The target was a protein from the archaeal family Nitrosopumilaceae, annotated as a polyketide cyclase/dehydrase.

Target sequence: MNEFRLIQNSVLPPNKIFEISVDIKNFHHILPNNFKSLKIIKNDKSEKIVIEKIKFLGFSTSVKTKHVIIPPSLHYVFILSGPLKGSFFIESYKKSEIGTAIIIDVYLKFFGFMNGFSFLNNYIIKRMSSVMGEFIKVAEIKVHSENFNNE

The starting binder was a 70-residue minibinder with two helices.

Starting sequence: MSPRSRRAARAAALREEAERMLGFAAALERIIRELEGSGDPRFLRKLRRQVRRLLRKAPELFREAERLES

A model of the two together, with the target as the first chain:
Amino acid sequence: MNEFRLIQNSVLPPNKIFEISVDIKNFHHILPNNFKSLKIIKNDKSEKIVIEKIKFLGFSTSVKTKHVIIPPSLHYVFILSGPLKGSFFIESYKKSEIGTAIIIDVYLKFFGFMNGFSFLNNYIIKRMSSVMGEFIKVAEIKVHSENFNNE
Amino acid sequence: MSPRSRRAARAAALREEAERMLGFAAALERIIRELEGSGDPRFLRKLRRQVRRLLRKAPELFREAERLES
Repeated sequence: MNEFRLIQNSVLPPNKIFEISVDIKNFHHILPNNFKSLKIIKNDKSEKIVIEKIKFLGFSTSVKTKHVIIPPSLHYVFILSGPLKGSFFIESYKKSEIGTAIIIDVYLKFFGFMNGFSFLNNYIIKRMSSVMGEFIKVAEIKVHSENFNNE
Repeated sequence: MSPRSRRAARAAALREEAERMLGFAAALERIIRELEGSGDPRFLRKLRRQVRRLLRKAPELFREAERLES
């Protein structure tokens, strides 16, 4: 299992950024270049199964995912199909002095044919960090916009 | 399970693995195009080596799957 941790901060309080991060049906509006469409095919109180059409690391493909949402601060994403089947992410949203520390623990399962692919780690970390930063930026703009419209 | 059913299950697994190889090779090719001219030459050589290996290996798995179902 190839493992790494991404950490970024937001000025939003934990409940606000978490609420946006688990609103899966709106991800194609938040990150349209990364999430082309999302279809929830099973939707329980804490668990969702989703068919995602995504573009990442040069992939443009449909991937089946399982999302386990544990309020107020934990969101698990399991990859159920495609080249990275068996991989998962653990998203944690922790209060910090400036707002929220957002921590994503990434666990990539490479199959045997991927032996020697560890040289990709820095590239993958850079690309995932960029997507994470864009999500945070859009979420902050969205909340700021809502505050002005409601006042 | 019959011998025919076991062969069919094995053939399906080989095709699934071959499809994963082709998908990942395509992803690596896109990275190569993105970094061509500006990327680290050693990193690009590693990417190209893996693409060639995957594109050589995947057809072998498809052919084996076909043999199992003949």

The site was largely hydrophobic and rich in aromatic rings. It comprised a strand-and-loop region around the target's Phe59, a loop carrying Phe113, Met114 and Phe117, and a helix presenting Phe119, Leu120 and Tyr123. Nothing was measured: all structures and effects on binding were computed. Each design was made by swapping binder residues in the parent, the best design up to that point, and was compared with it.

The first design was Met21→Val + Arg30→Leu + Glu34→Leu + Leu35→Tyr. On the target, Met21 had touched Phe113 and Leu35 had touched Tyr123, while Arg30 hydrogen-bonded to the Gly58 backbone and Glu34 paired with Tyr123 and Arg127. The design ranked worse and could not be placed reliably. Losing hydrogen bonds and a salt bridge may have contributed, but no swap was isolated.

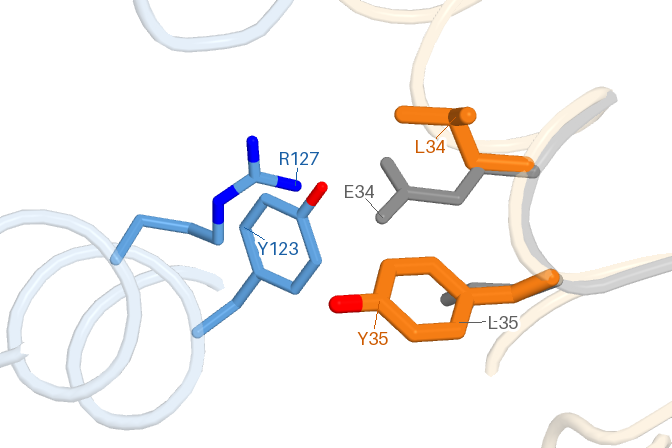
Glu34→Leu + Leu35→Tyr overlaid on the parent's pose near target Tyr123 and Arg127, with old side chains gray, new ones orange and target residues blue. Each close-up shows one of several predicted models, with close polar atoms joined by dashes; the text follows the consensus of the predictions, so the two can differ.

Ile31→Leu + Lys46→Leu changed residues that lay against the target's Tyr123 and Phe119, respectively. The predicted effect was negative. The binding arrangement became uncertain, leaving no contacts to explain the result.

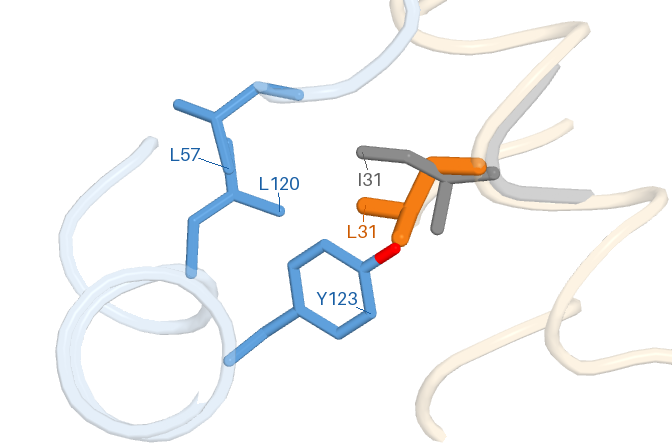
Ile31→Leu overlaid on the parent's pose, with target Leu57, Leu120 and Tyr123.

Arg20→Gln replaced a side chain that touched the target's Phe111 and Phe113 and lay close to its Lys85. This swap was predicted to improve binding, and the design became the parent. Gln20 kept Phe113, reached Phe59 and hydrogen-bonded to the target's Thr61. Elsewhere, binder Leu28 shifted from Leu120 to Phe117, and binder Leu35 left Tyr123. The neutral amide probably helped by removing repulsion between positive charges while finding a polar partner.

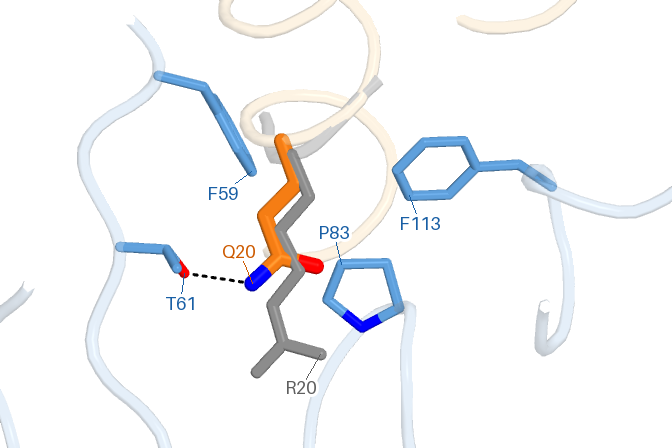
Arg20→Gln with the old binder overlaid on the new pose, beside target Phe59, Thr61, Pro83 and Phe113.

Leu54→Phe enlarged a residue in the second helix that had rested on the target's Phe113. The result was a large predicted loss, with no dependable model of the complex. Although aromatic rings often pack well together, this position may have lacked room for one.

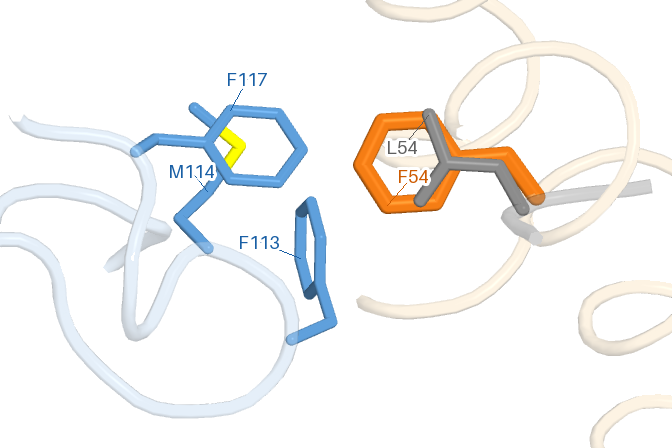
Leu54→Phe near target Phe113, Met114 and Phe117.

The next design was Met21→Trp + Ile31→Met + Phe43→Trp + Arg53→Trp. Met21 and Arg53 had engaged the target's Phe113, Ile31 its Tyr123, and Phe43 its Phe119, Leu120 and Tyr123. The design ranked far worse, and its placement was unresolved. Three tryptophans could have crowded the interface, though their separate effects were unknown.

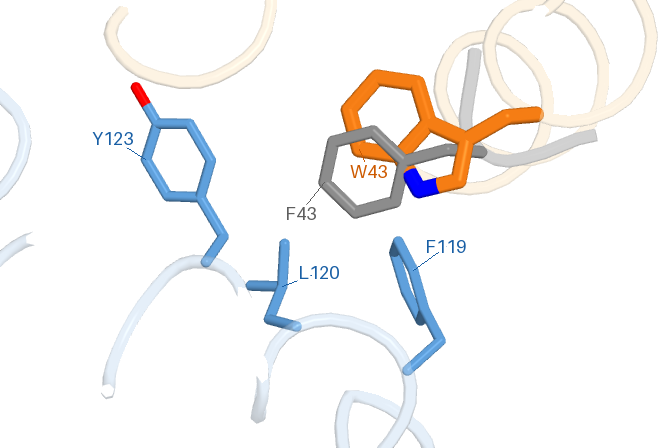
Phe43→Trp overlaid on the parent's pose, with target Phe119, Leu120 and Tyr123.

In Phe24→Val + Ala27→Ile + Phe43→Tyr + Gln50→Arg, the first two positions had shared the target's Phe59, with Phe24 also reaching Phe113, Met114 and Phe117. Phe43 had covered the target helix, and Gln50 had spanned Phe117 and Phe119. The combination was predicted to impair binding severely. Without a credible arrangement, the effects of altered size and added charge could not be separated.

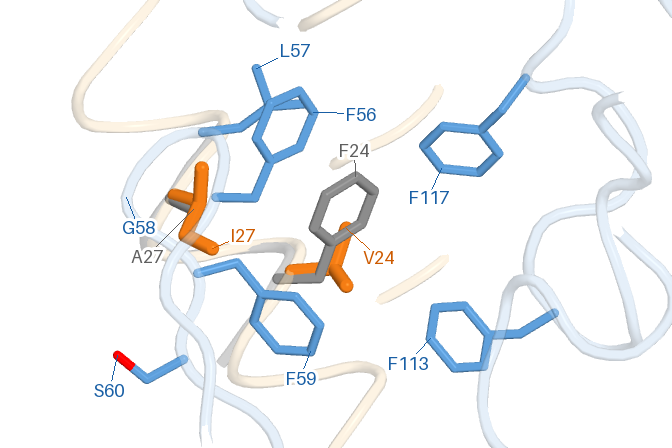
Phe24→Val + Ala27→Ile overlaid on the parent's pose, near target Phe56, Leu57, Phe59, Phe113 and Phe117.

Lys46→Phe changed a residue lying against the target's Phe119. The predicted effect was strongly negative, and the binder had no well-defined position. Lysine can lay its flexible carbon chain on a ring while keeping its charge in water, an arrangement that a rigid phenyl group presumably could not reproduce.

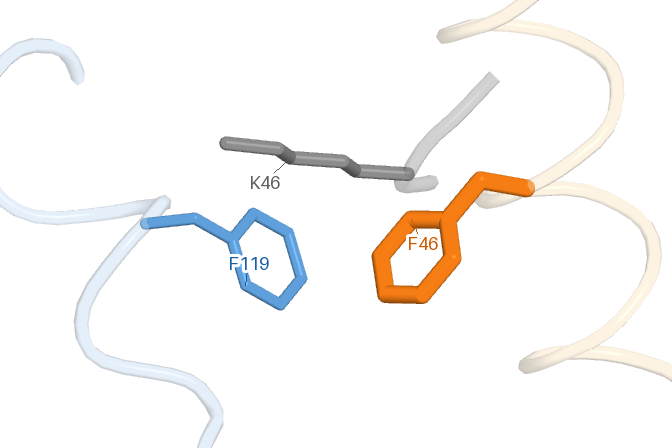
Lys46→Phe beside target Phe119.

Gln20→Tyr + Lys46→Ile + Leu47→Tyr + Arg53→Val involved both helices. Gln20 and Arg53 had hydrogen-bonded to the target's Thr61 and Phe113 backbone, respectively, while Lys46 and Leu47 touched Phe119. Binding was predicted to diminish sharply, and the modelled complex was unreliable. Lost hydrogen bonds and added bulk were both plausible causes.

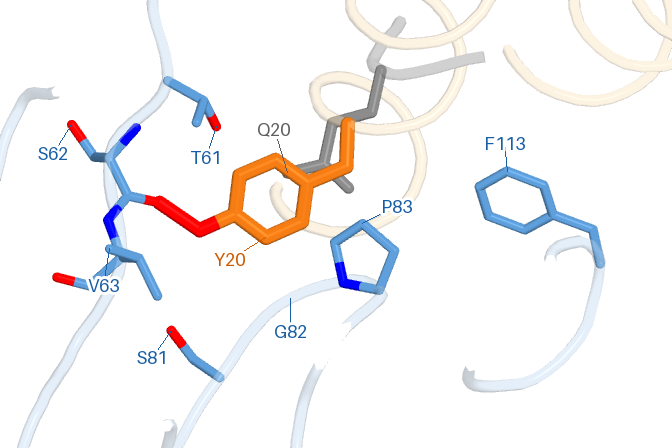
Gln20→Tyr near target Thr61, Ser62, Pro83 and Phe113.

Gln20→Ser + Ala27→Phe + Gln50→Lys + Arg53→Gln altered the same two hydrogen-bonding residues, along with contacts to the target's Phe59 (Ala27) and its Phe117 and Phe119 (Gln50). This design ranked worse. Ser20 touched only Phe111, Gln53 made no lasting contact, and Lys50 kept both rings. Phe27 added the target's Leu57, and binder Glu16 formed a salt bridge with Lys85. These additions apparently did not offset the losses, which included both hydrogen bonds.

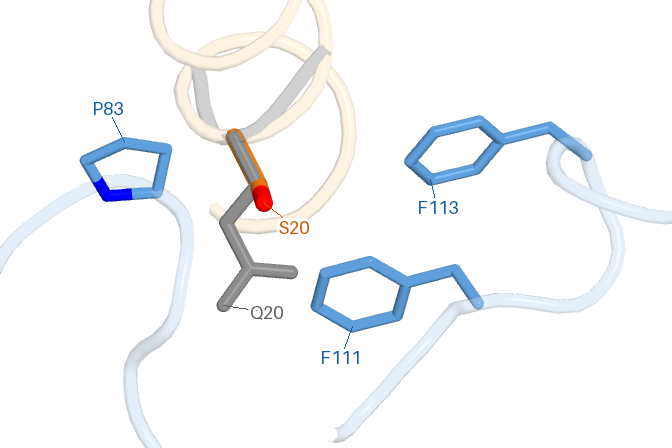
Gln20→Ser with the old binder overlaid on the new pose, beside target Pro83, Phe111 and Phe113.

Gln50→Met removed the amide from the residue spanning the target's Phe117 and Phe119. A predicted loss followed. Met50 retained only Phe117, and binder Arg53 lost its hydrogen bond to the Phe113 backbone. Glutamine may have helped to organize this corner of the interface in a way that greater hydrophobicity could not replace.

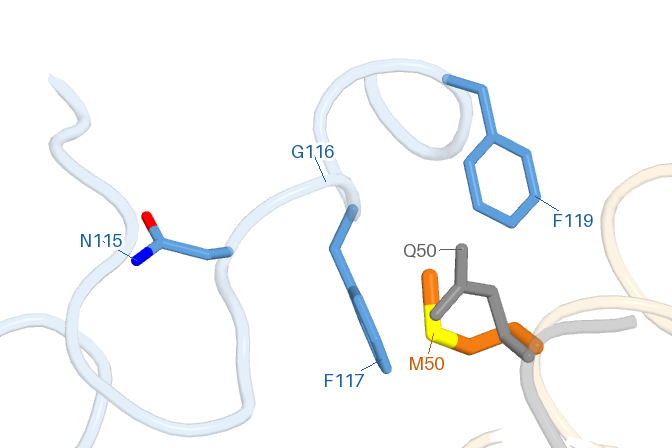
Gln50→Met near target Asn115, Gly116, Phe117 and Phe119.

Phe24→Thr + Leu28→Asn + Phe43→Asp + Leu54→Met changed residues that had packed against the target's loop around Phe113 and Phe117 and, for Phe43, its helix. The design ranked far worse, with no trustworthy placement. Polar groups facing so greasy a surface would probably shed water without finding compensating partners.

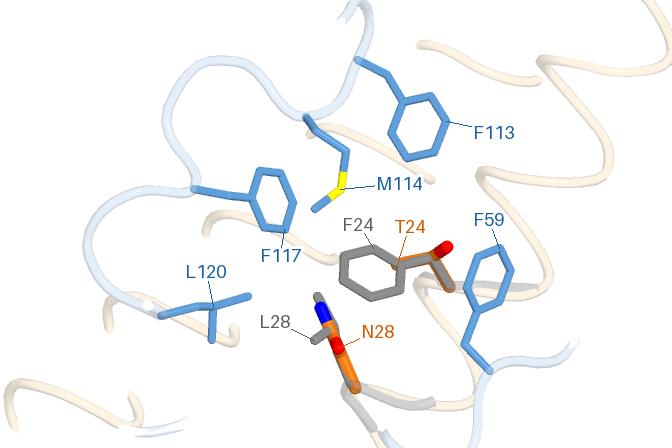
Phe24→Thr + Leu28→Asn overlaid on the parent's pose, with target Phe59, Phe113, Met114, Phe117 and Leu120.

Leu47→Trp altered another neighbor of the target's Phe119. It was predicted to impair binding greatly and left the docking in doubt. Together with the earlier design containing tyrosine here, it suggested that space at this position was limited.

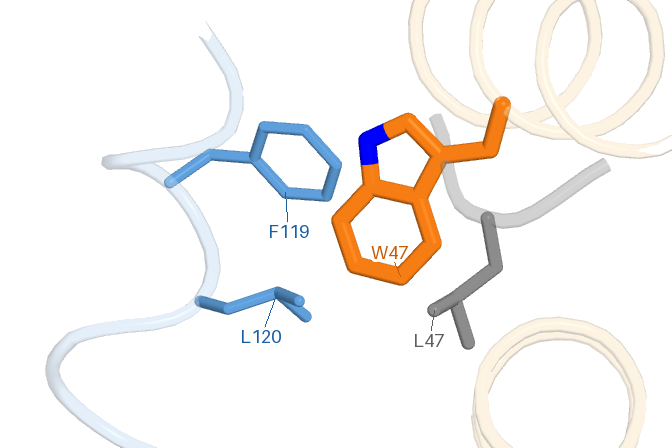
Leu47→Trp beside target Phe119 and Leu120.

Phe24→Ile + Leu47→Ala reduced two side chains, one touching the target's Phe59, Phe113, Met114 and Phe117, the other its Phe119. The pair was predicted to boost binding greatly and was carried into the new parent. Ile24 kept the old partners and added Phe56 and Pro83, while Ala47 still touched Phe119. Binder Gln20 gained Pro83, Ala27 reached the target's Leu57, and Leu28 regained Leu120, although Arg30 lost its bond to Gly58. Smaller hydrophobic residues may have let the helices settle closer, but neither swap was tested alone.

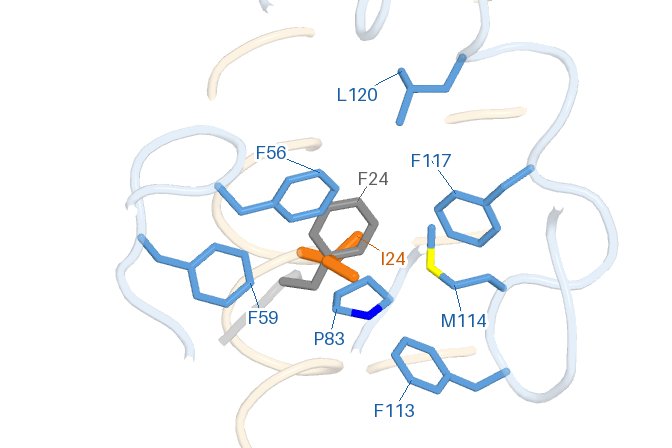
Phe24→Ile among target Phe56, Phe59, Pro83, Phe113, Met114, Phe117 and Leu120.

Of the residues changed in Gln20→Asn + Arg49→Phe + Lys57→Met + Leu61→Thr, only Gln20 had steadily engaged the target, at Thr61, Pro83 and Phe113. The design ranked better and became the parent. Asn20 kept the hydrogen bond and Pro83 but left Phe113, which binder Met57 now touched. The binder's Phe49 and Thr61 made no persistent contact. Methionine against an aromatic ring was a plausible source of the predicted gain, though the credit could not be divided.

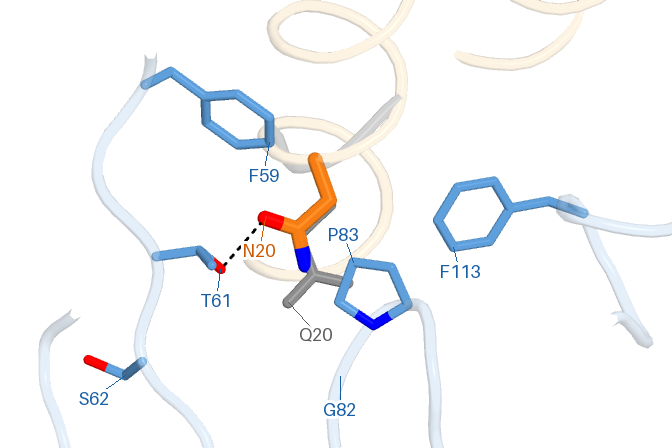
Gln20→Asn near target Phe59, Thr61, Pro83 and Phe113.

Next came Ile24→Thr + Leu28→Ile + Arg30→Gly + Lys46→Glu. Ile24 had occupied the target's aromatic cluster, Leu28 had touched Phe117 and Leu120, Arg30 had bonded to the backbone of target Leu57, and Lys46 had lain on Phe119. The predicted effect was negative. Thr24 retained only Met114 and Phe117, Ile28 only Phe117, and Gly30 nothing, while Glu46 stayed on Phe119. Binder Asn20 also lost its hydrogen bond, and Met57 left Phe113. Thinner packing around position 24 was a likely contributor.

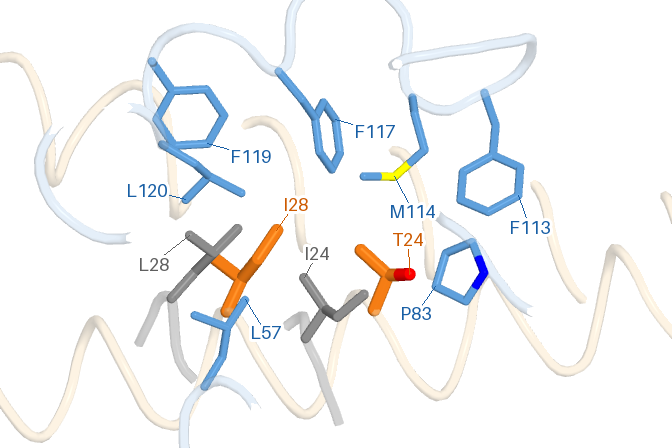
Ile24→Thr + Leu28→Ile near target Leu57, Pro83, Phe113, Met114, Phe117 and Leu120.

Ser5→Glu + Ala9→Glu added negative charge at two positions that had no steady target contact. Predicted binding was essentially unchanged, and the parent was kept. Neither glutamate engaged the target, probably because this end of the first helix lay too far away.

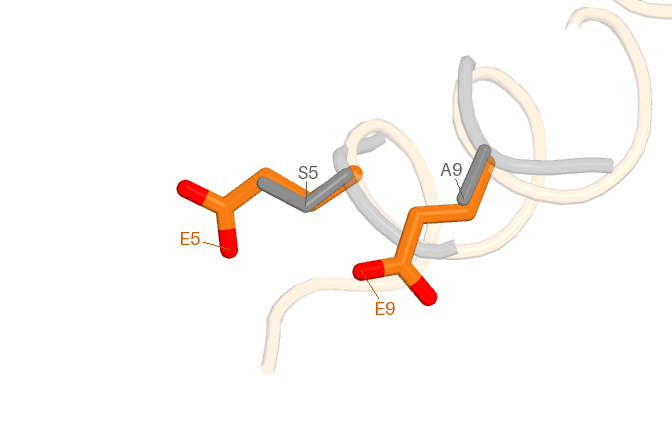
Ser5→Glu + Ala9→Glu, with no target residue close enough to be drawn.

Arg53→Tyr replaced the residue that hydrogen-bonded to the target's Phe113 backbone. The predicted loss was large. Tyr53 only grazed Phe113, and binder Met57 lost that ring, although Asn20 gained it. Arginine's long, flexible hydrogen-bond donor seemed suited to this loop, consistent with the poorer ranking of every design that replaced it.

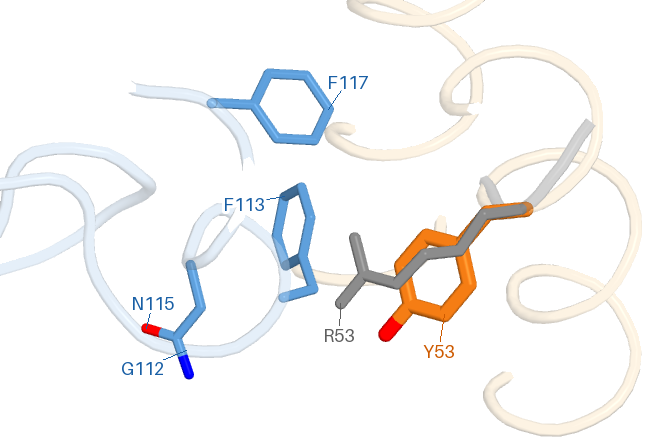
Arg53→Tyr beside target Gly112, Phe113, Asn115 and Phe117.

Arg4→Glu + Glu60→Arg reversed two charges, neither of which had been in regular contact with the target. The design ranked about the same and was not retained. The new residues also stayed clear of the interface, which probably explained the indifference.

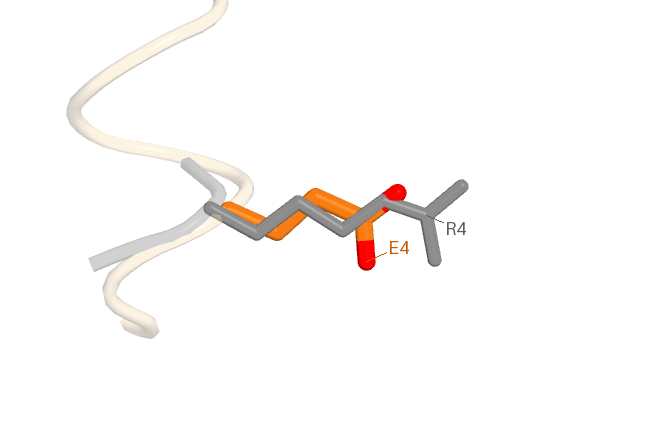
Arg4→Glu, with no target residue close enough to be drawn.

Leu35→Phe + Glu60→Arg likewise changed residues without stable target partners. The predicted effect was neutral, and the parent stood. Phe35 reached the target's Tyr123 while Arg60 remained unengaged, suggesting that an extra contact at this edge added little.

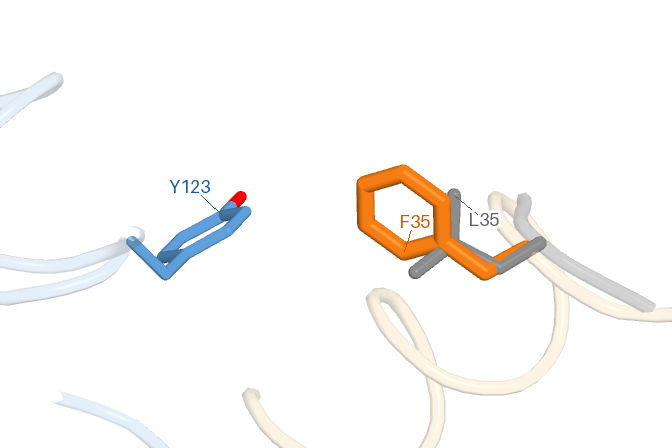
Leu35→Phe beside target Tyr123.

The best design overall differed from the start by Arg20→Asn + Phe24→Ile + Leu47→Ala + Arg49→Phe + Lys57→Met + Leu61→Thr. It ranked far better than the starting binder, and its interface was predicted with confidence.

Final sequence: MSPRSRRAARAAALREEAENMLGIAAALERIIRELEGSGDPRFLRKARFQVRRLLRMAPETFREAERLES

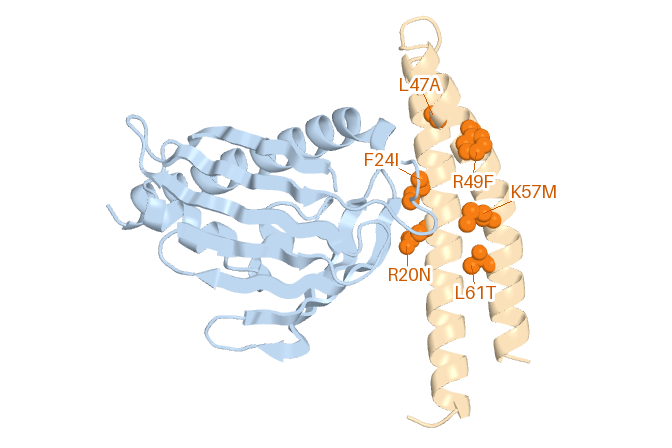
The final complex, with the target pale blue, the binder pale orange and side chains differing from the start shown as orange spheres.

The predictions favored closely fitted hydrophobic side chains, supported by well-placed hydrogen bonds. On the binder's first helix, isoleucine at 24 sat among the target's Phe56, Phe59, Pro83, Phe113, Met114 and Phe117. Ala27 met the target's Leu57, Leu28 covered Phe117 and Leu120, and Ile31 met Tyr123. On the second helix, Phe43, Lys46 and a small Ala47 surrounded the target's Phe119, and Leu54 touched Phe117. The binder's Met21 and Met57 both lay against Phe113.

Among polar residues, the predictions favored a neutral amide at 20 to bond with the target's Thr61, glutamine at 50 across Phe117 and Phe119, and arginine at 53 for the Phe113 backbone. The binder's Arg30 supplied a further backbone bond, to target Leu57. Single swaps argued against positive charge at 20, methionine at 50, and aromatic rings at 46, 47, 53 or 54. Combined swaps argued, less directly, against polar residues at 24, 28 and 43. Charge changes away from the site made little predicted difference, and despite the target's many aromatic rings, the predictions rewarded fit over bulk.